# Design review: a minibinder for a BD-FAE-like domain-containing protein

The target was a BD-FAE-like domain-containing protein from the Terrabacteria group.

Target sequence: MLAWLCSKDYVTCGINYTLRTDENNKSILTQSSEIKAAMPVVIEEAKKLGYNITEMTISSGSSGGCLAMLYAYRDATQSPVPVKLMFEMVGPSSFYAEDWGIYGLDQDMDDSRRAASGLFSVMGGVELTPDMIKDGSYQELIKSISAFRFVNENSCPSLLLYGTHDRVQPWKGVRHLVKALKDNGVDYKLFEATHSRHGVQNDNDVMKEYMKTVEEYLDKYMPVK

Starting binder sequence: MFSSAFFGQIQLILSSSNNPPPIKKRFTDDQGRTILLFKGEDDAEELEEALEEMVEEQLEEAQ

Folding the sequences together gives this model.
């Protein structure tokens, strides 16, 4: 990554997003709308500084990985410039209670459904009930933040890294994203960190291969001039 | 190598059709998002430090 950030031929941009706290309960829906709204501002500010931006790559990790995927898959047709590559680490993209057993959300009991409806309500900025968890209707109400659902045949090339023992982002849910990418013919690569949790600290070889592949995909899909 | 900034921000890599002089500009959008635009001849360490500073400032304000 650092080699690409040192390149004189790319303009680099970092955008802070508001982190969710127990006090602000900032939803993924709100965060994703704010990131979408920031993109024309970034492009216009670059233009004021003399740069004619024509293409972008978007990247992030964890909660930001979710936001990066939402922008690349849901919002790309409204982007001020084409999104040519997305790369992320450990971001959620689907919200099936049965995949969130690490939080106790996968049990056929009232406490589990209350916890799932509570958590997914905050993430989605919607009002979910335990009955909606039980009958499955919650999936329609949170589809707006479920990045895997927006993958289509025009989605940009995508690089993904996930820890198979992740206690923050459930490994089990990654299958939905991979299926969507595969079914839509998107050029993608999944890197599995089989000895790692959310920090990916125990898979240095996988991390090196991921970083090398990011460089290769940048060269291929968004080459420097 | 991925820093705390990678996990606390959206990071864009932007392709330009022209090559004007280097820039480093930090600003706030109309929604209050802190944004850094950077293109330079300097090393990756300076960029990474600037991005990490933005995240650290936000975390300090949230505490």
């Amino acid at each position: 990554m650092l080699a690409w950030l040192c390149s004189k031929d790319y303009v680099t941009c970092g955008i802070n997003y508001t982190l969710r706290t127990d006090e602000n309960n900032k939803s993924i829906l709100t965060q994703s709308s704010e990131i979408k709204a920031a993109m024309p501002v970034v492009i216009e500010e670059a233009k004021k500084l003399g740069y004619n931006i024509t293409e972008m790559t978007i990247s992030s990790g964890s909660s930001g990985g979710c936001l990066a995927m939402l922008y690349a898959y849901r919002d790309a047709t409204q982007s001020p410039v084409p999104v040519k590559l997305m790369f992320e680490m450990v971001g959620p993209s689907s919200f099936y209670a049965e995949d969130w057993g690490i939080y106790g959300l996968d049990q056929d009991m009232d406490d589990s459904r209350r916890a799932a409806s509570g958590l997914f309500s905050v993430m989605g900025g919607v009002e979910l009930t335990p009955d909606m968890i039980k009958d499955g209707s919650y999936q329609e109400l949170i589809k707006s933040i479920s990045a895997f659902r927006f993958v289509n045949e025009n989605s940009c090339p995508s690089l993904l890294l996930y820890g198979t023992h992740d206690r923050v982002q459930p490994w089990k849910g990654v299958r939905h994203l991979v299926k969507a990418l595969k079914d839509n013919g998107v050029d993608y690569k999944l890197f599995e960190a089989t000895h790692s949790r959310h920090g990916v600290q125990n898979d240095n070889d996988v991390m090196k291969e991921y970083m090398k592949t990011v460089e290769e995909y940048l060269d291929k899909y968004m080459p420097v001039k | 190598m991925f820093s705390s900034a990678f996990f606390g921000q959206i990071q864009l890599i932007l392709s330009s059709s022209n090559n004007p002089p280097p820039i480093k500009k930090r600003f706030t959008d109309d929604q209050g998002r802190t944004i850094l635009l950077f293109k330079g001849e300097d090393d990756a360490e300076e960029l990474e430090e600037a991005l990490e500073e933005m995240v650290e400032e936000q975390l300090e304000e949230a505490q």

Every structure and every change in binding described here was computed, not measured.

## The paired strands and their flanks

The first step applied I13Y, L14I and G40Q to the starting binder, the initial incumbent. In its first strand, I13 lay against target Y10, T57, F87, L218 and M222, and L14 against target V11, I53 and M56; loop residue G40 grazed target C6. The edits were predicted to be unfavorable for binding and were dropped. Y13 reached target L5 and T12 but left L218 and M222, while I14 lost target M56, suggesting that the original shapes filled these nonpolar sites better.

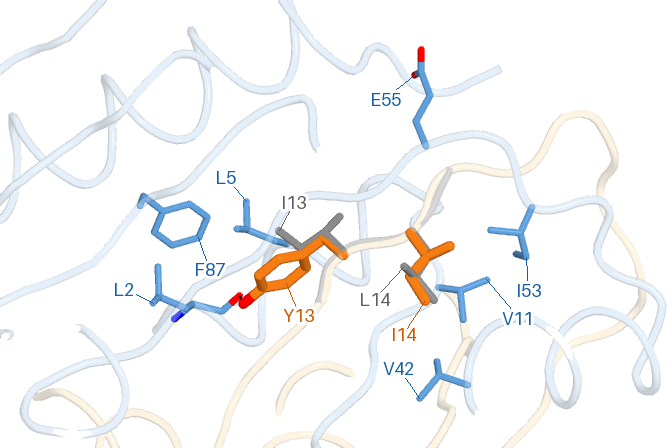
I13Y and L14I near target L5, V11, I53 and F87, with old side chains gray, new ones orange and target residues blue. Only one of the repeated predictions is pictured each time, with dashes for its possible hydrogen bonds; the text follows the consensus of the predictions, so the two can differ.

Next came F7Y, F38M and V55E. F7 rested on target G61 and M89, F38 paired its backbone with target T12, and V55 skimmed target N16. With these edits applied, modelled binding went down. Y7 kept its packing but lost a backbone hydrogen bond to target Y17, and M38 stayed paired. The added hydroxyl may have suited the site poorly, though the contacts explained little.

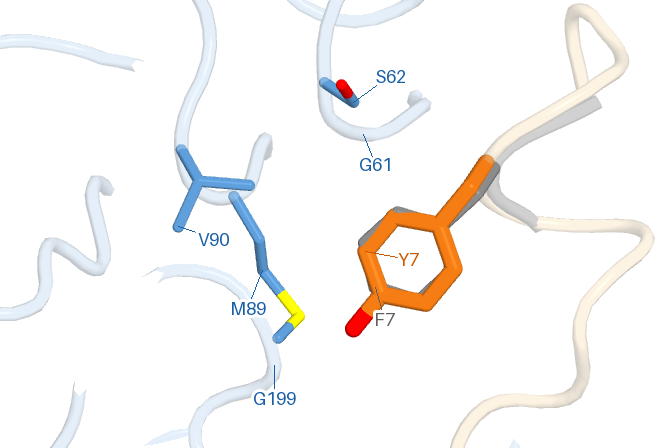
F7Y near target G61, S62, M89 and V90.

The third step combined S17E, F27M and L37I. S17 hydrogen-bonded to target N52, F27 touched target E45, and L37 met target C13, E45 and A46. The combination lowered predicted affinity. E17 lost the side-chain hydrogen bond, M27 kept its partner, and I37 traded target C13 and A46 for L49. Either the missing bond or the shifted packing could have been responsible.

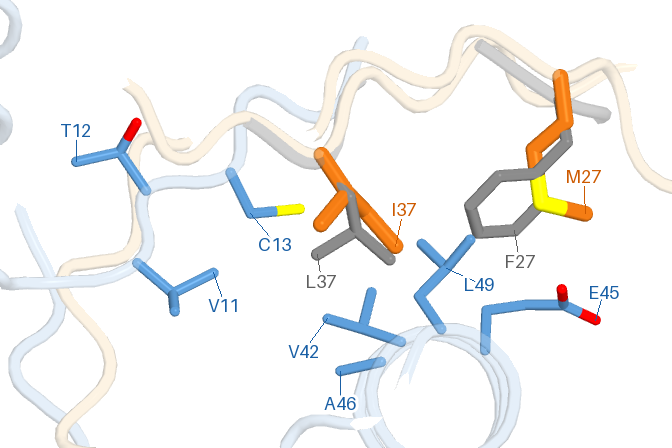
L37I and F27M near target C13, E45, A46 and L49.

M1V, S17Y and I35L followed. The binder's M1 brushed target M1 and M211, S17 bonded to target N52, and I35 sat against target I15 and V42. Judged against the incumbent, the computed effect on binding was a reduction. V1 packed against target M211, but Y17 lost its backbone pairing with target N52 and L35 exchanged target V42 for C13. Both larger replacements for S17 had come in losing steps, hinting that a small polar residue suited this loop.

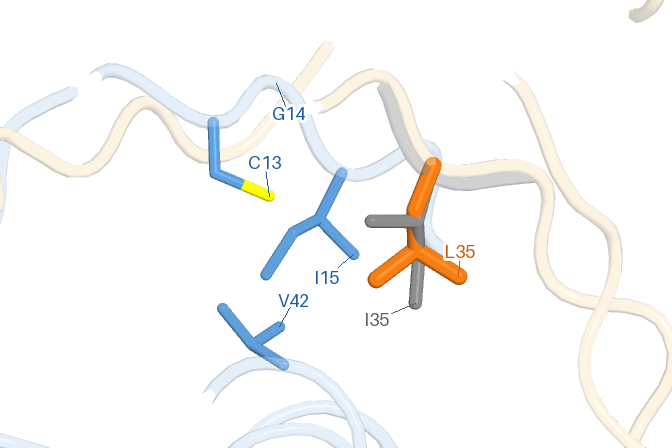
I35L near target C13, G14, I15 and V42.

## The first strand and the target's termini

The fifth step made G8L, S15R and A44P, still on the starting design. G8 grazed target N16 and Y17, S15 paired with target T54 and E55 and touched M222, and A44 had no lasting contact. The prediction gave reason to expect stronger binding, and this design became the incumbent.

R15 kept the pairing, added packing against target E55 and P223, and hydrogen-bonded to the latter's backbone. P44 met target A3, while L8 remained peripheral. A long, positive side chain beside a glutamate plausibly helped, as might a proline at the start of the binder's second helix, but no edit was tested alone.

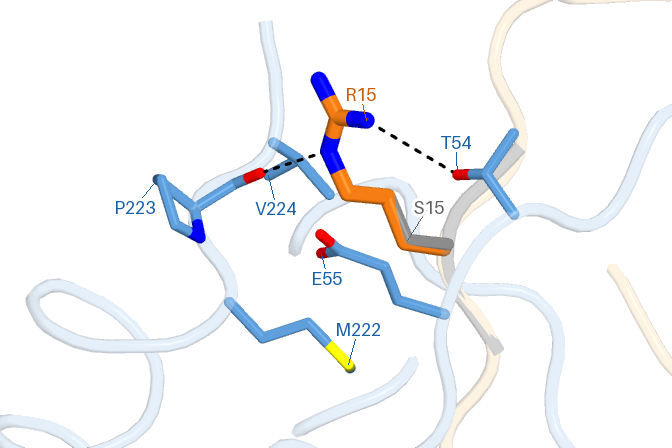
S15R near target T54, E55, M222 and P223.

Q11L, P20G and D43S came next. Q11 paired with target S59 and touched target L2, P20 lay on target G50 and Y51, and D43 made no steady contact. Once these edits were introduced, predicted binding improved, and all three were carried forward in the new incumbent. L11 packed against target S59 while staying paired, G20 gave up packing but kept its backbone bond to target Y51, and S43 brushed target C6. Leucine may have been easier to bury than glutamine, or glycine may have relaxed the loop.

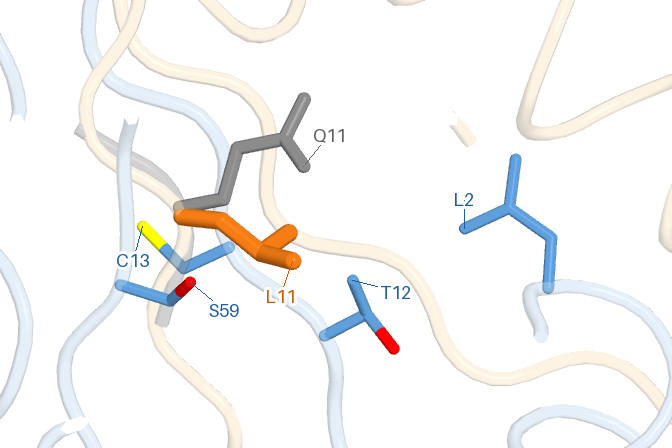
Q11L near target L2, T12, C13 and S59.

## The aromatic helix and the neighboring pocket

The seventh step brought F6E, L8I and F38Y. F6 covered target S59, S60, G61 and M89, L8 lay loosely near target Y17, and F38 paired with target T12. The edits were predicted to be strongly unfavorable for binding. E6 made backbone hydrogen bonds but none of the ring's packing; I8 stayed peripheral and Y38 reached target C6. Putting a charge where a nonpolar ring had been was the likeliest cost.

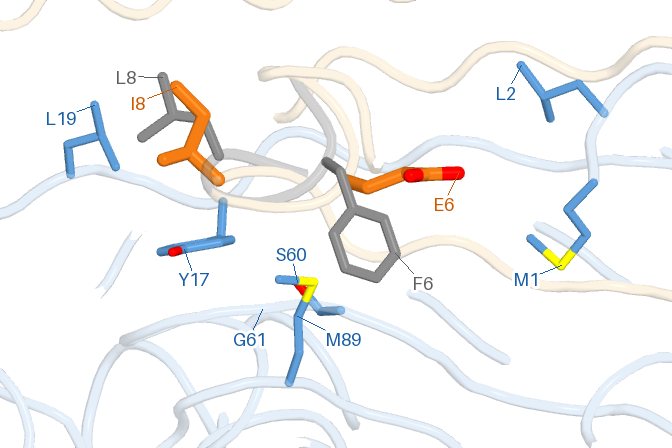
F6E and L8I near target Y17, S60, G61 and M89.

Q9L and R15P were then tried with F38Y. Q9 touched target I15 and hydrogen-bonded to N16, R15 paired with target T54 and E55, and F38 with target T12. With this set applied, modelled binding went down. The binder shifted: L9 entered the pocket at target I35, I58 and L67 where binder I10 had sat, and P15 lost its pairing, though Y38 stayed paired. Proline has no amide hydrogen to donate, which probably helped push the strand out of register.

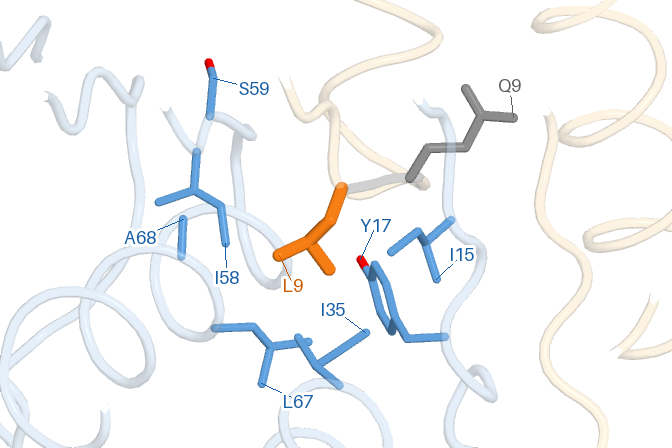
Q9L near target I15, Y17, I35, I58 and L67.

The ninth step made F6V, L11I and V55N. F6 lay across target S59 to G61 and M89, L11 rested on target S59, and V55 skimmed target N16. These edits lowered predicted affinity. V6 packed only against target S60, I11 retained just its backbone pairing, and N55 remained marginal. As with glutamate, the loss of the broad ring at position 6 was a plausible cause.

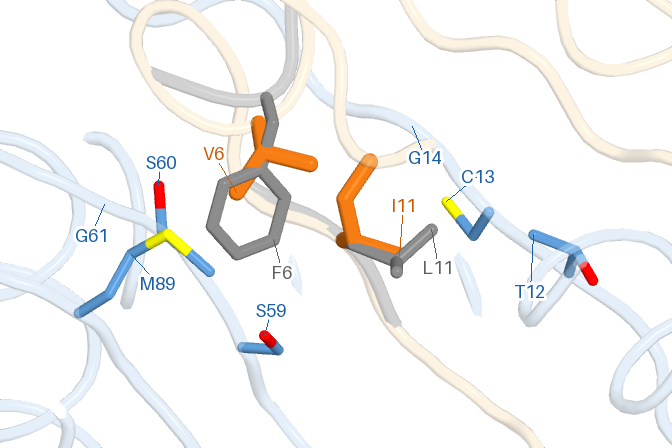
F6V and L11I near target S59, S60, G61 and M89.

I10F, R33V and L36Q followed. I10 sat among target Y17, I35, I58, G64 and L67; R33 formed a salt bridge with target E34 and a hydrogen bond with T18; L36 paired with target G14. Against the incumbent, the computed effect on binding was a large reduction. F10 reached target M39 and A68, V33 lost both polar links, and Q36 stayed paired. The ring may have crowded the pocket, although the lost links could also have explained the result.

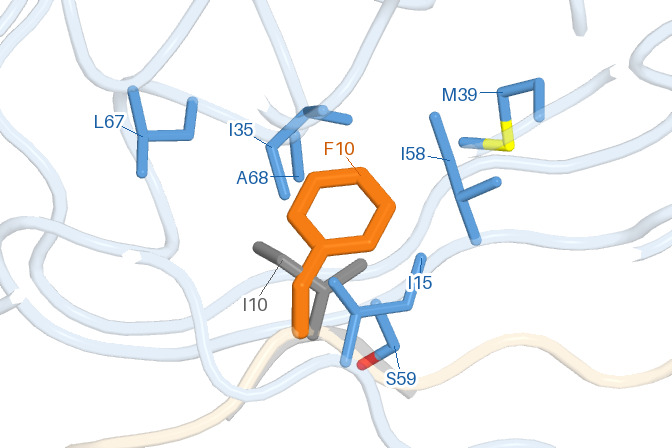
I10F near target I35, M39, I58, L67 and A68.

## Along the central strand and at either end

The eleventh step combined R15E, G40K and L47I. R15 lay against target E55, M222 and V224 and bonded to P223, G40 grazed target C6, and L47 touched target T12. There was reason to expect much weaker binding. E15 stayed paired and bonded to target K225, but left E55 and P223. K40 found no steady partner, and I47 moved to target L2 and C6. Repulsion from target E55 would fit both this result and the earlier gain with arginine.

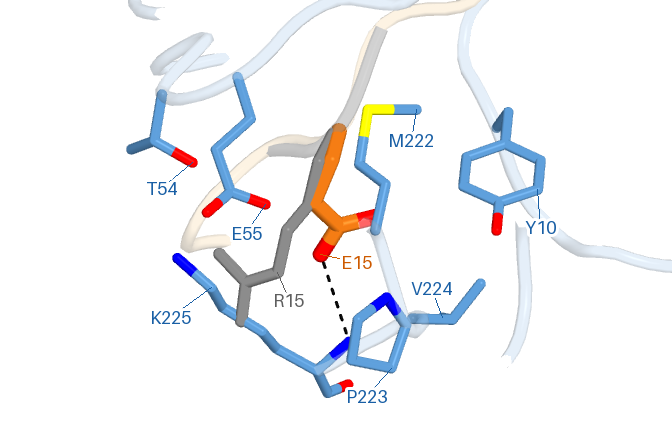
R15E near target E55, M222, P223 and K225.

Next were F7L, P22A and S43Y. F7 spanned target G61, S62, M89 and V90, whereas P22 and S43 only brushed target Y51 and C6, respectively. When the edits were introduced, predicted binding weakened. L7 packed against target G61 alone, and the other two positions stayed marginal, so leucine's shorter reach was the probable cause.

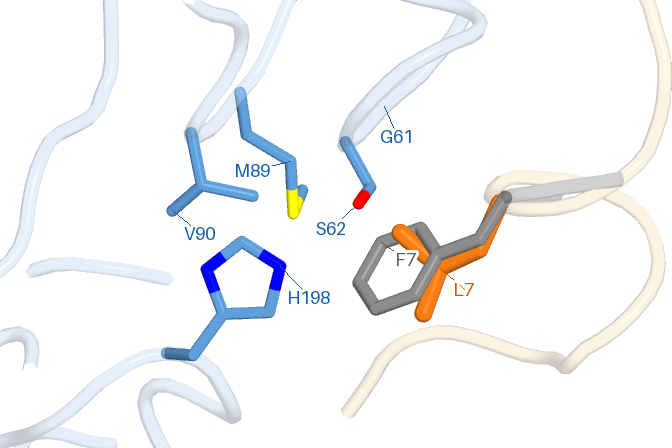
F7L near target G61, S62, M89 and V90.

The thirteenth step made F7H, S16Y and L36K. F7 occupied that same patch, S16 touched target Y51 and bonded to the N52 backbone, and L36 paired with target G14. The set was modelled as highly unfavorable for binding. The smaller, more polar H7 scarcely met the target, and Y16 traded its hydrogen bond for wider packing around target Y10 and I53. K36 stayed paired, yet both polar replacements for L36 accompanied large losses, so leucine may have supported the binder's own fold.

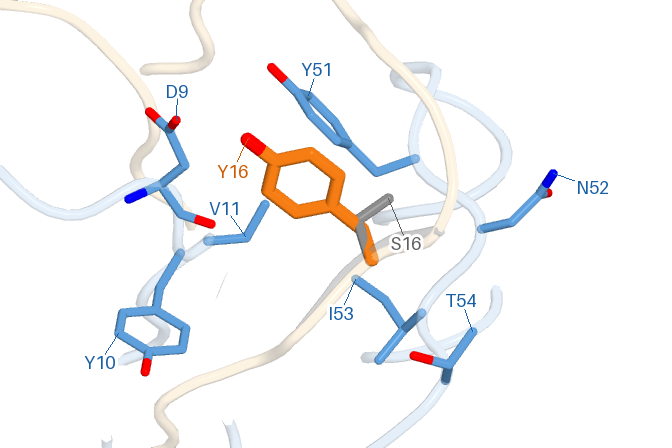
S16Y near target D9, Y10, Y51, N52 and I53.

L12I, P21L and I35L came next. L12 nestled among target C13, I15, M39 and I58, P21 bonded through its backbone to target Y51, and binder I35 touched target I15 and V42. With these applied, computed binding went down. I12 swapped target I15 for M56, L21 kept its bond, and L35 again lost target V42. The position of a side chain's branch seemed to matter even at equal size.

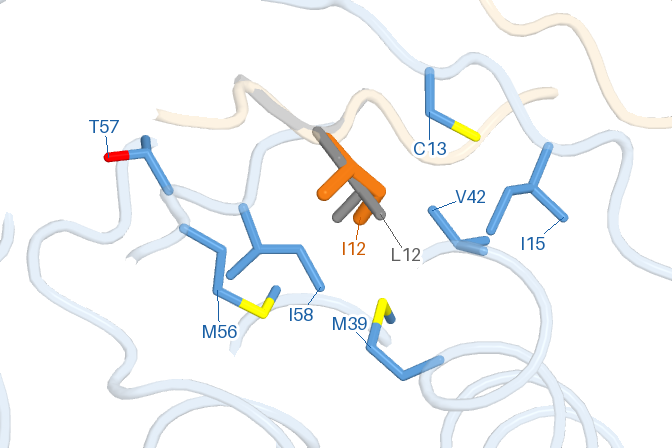
L12I near target C13, I15, M39, M56 and I58.

## The rim of the interface

The fifteenth step brought F2W, L11V and K39L. F2 lay against target M89, M207, Y210 and M211, L11 rested on target S59, and K39 formed a salt bridge with target D9. Together the edits sharply lowered predicted affinity. W2 gained target M1 but lost Y210 and M211, V11 packed against target L2 instead of S59, and L39 could not form the bridge. An oversized ring and the missing charge pair may both have contributed.

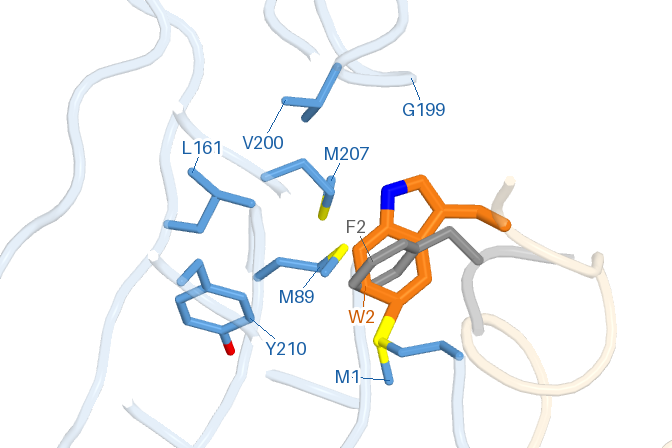
F2W near target M1, M89, M207 and Y210.

E48A, L51V and L59V then shortened side chains in the binder's second helix. E48 touched target L2, while L51 and L59 only grazed target G14 and L19, respectively. Judged against the incumbent, the predicted effect on binding was a large reduction. All three contacts faded, and Q9 lost its hydrogen bond to target N16. Such modest contacts hardly explained the size of the loss; the smaller residues may have loosened the helix against the sheet.

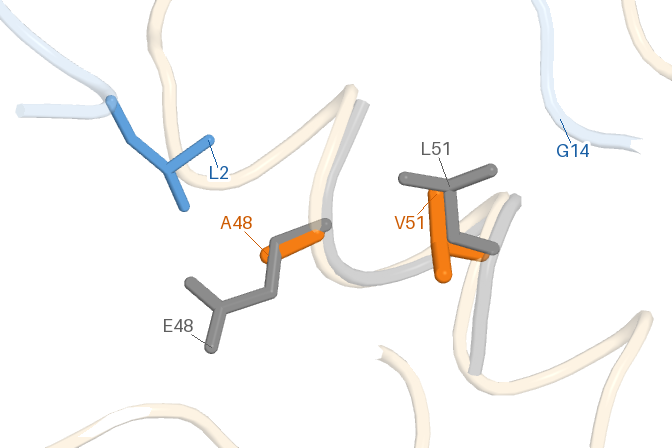
E48A and L51V near target L2 and G14.

The seventeenth step combined N18I, G20Q and I23V. N18 hydrogen-bonded to the backbone of target G50 and N52, G20 bonded to target Y51, and I23 lay on target L49 and Y51. With these introduced, modelled binding weakened. I18 lost its hydrogen bonds, Q20 added packing and a bond to target G50, and V23 kept its partners. The loop may have depended on asparagine's polar anchor or glycine's flexibility.

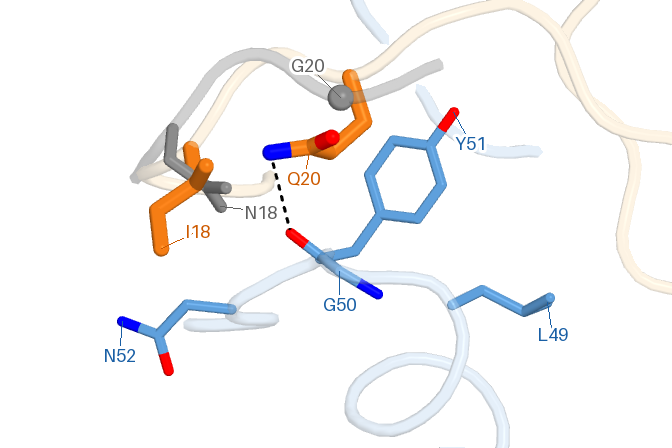
N18I and G20Q near target L49, G50, Y51 and N52.

## The whole interface

The best design came from the sixth step and carried G8L, Q11L, S15R, P20G, D43S and A44P. It was predicted to bind far better than the start, with a confidently modelled interface.

Final binder sequence: MFSSAFFLQILLILRSSNNGPPIKKRFTDDQGRTILLFKGEDSPEELEEALEEMVEEQLEEAQ

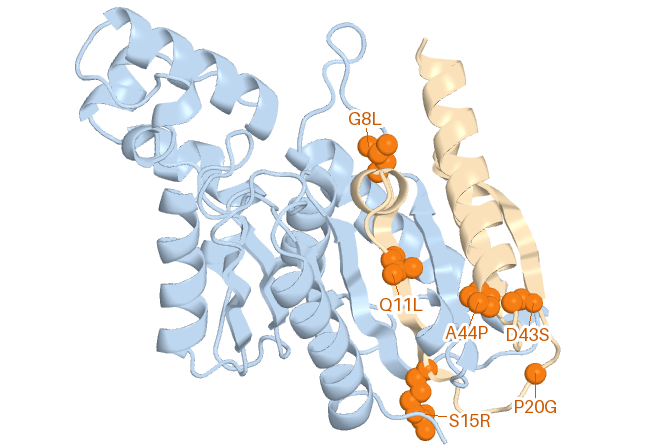
The final complex, with the target pale blue, the binder pale orange and side chains that differ from the start as orange spheres.

The predictions favored a binder that completed the target's sheet, with positions 10 to 15 running between two target strands and positions 34, 36 and 38 pairing with target N16, G14 and T12. Aliphatic side chains at binder I10, L11, L12, I13, L14, I35 and L37 supplied the packing, and phenylalanines at 2, 6 and 7 covered the surface around target M89. At the edges, the favored design placed positive R15, K25, R33 and K39 beside target E55, E45, E34 and D9, respectively, and kept small polar residues at 16 to 18 beside target N52.

Because edits came in groups, each single preference remained an inference. The predictions argued against proline or glutamate at binder position 15, aromatic rings at 10 and 13, replacing the three phenylalanines, and removing salt bridges. They also cautioned against treating leucine and isoleucine as interchangeable, making L36 polar, or trimming the second helix merely because it made little contact with the target.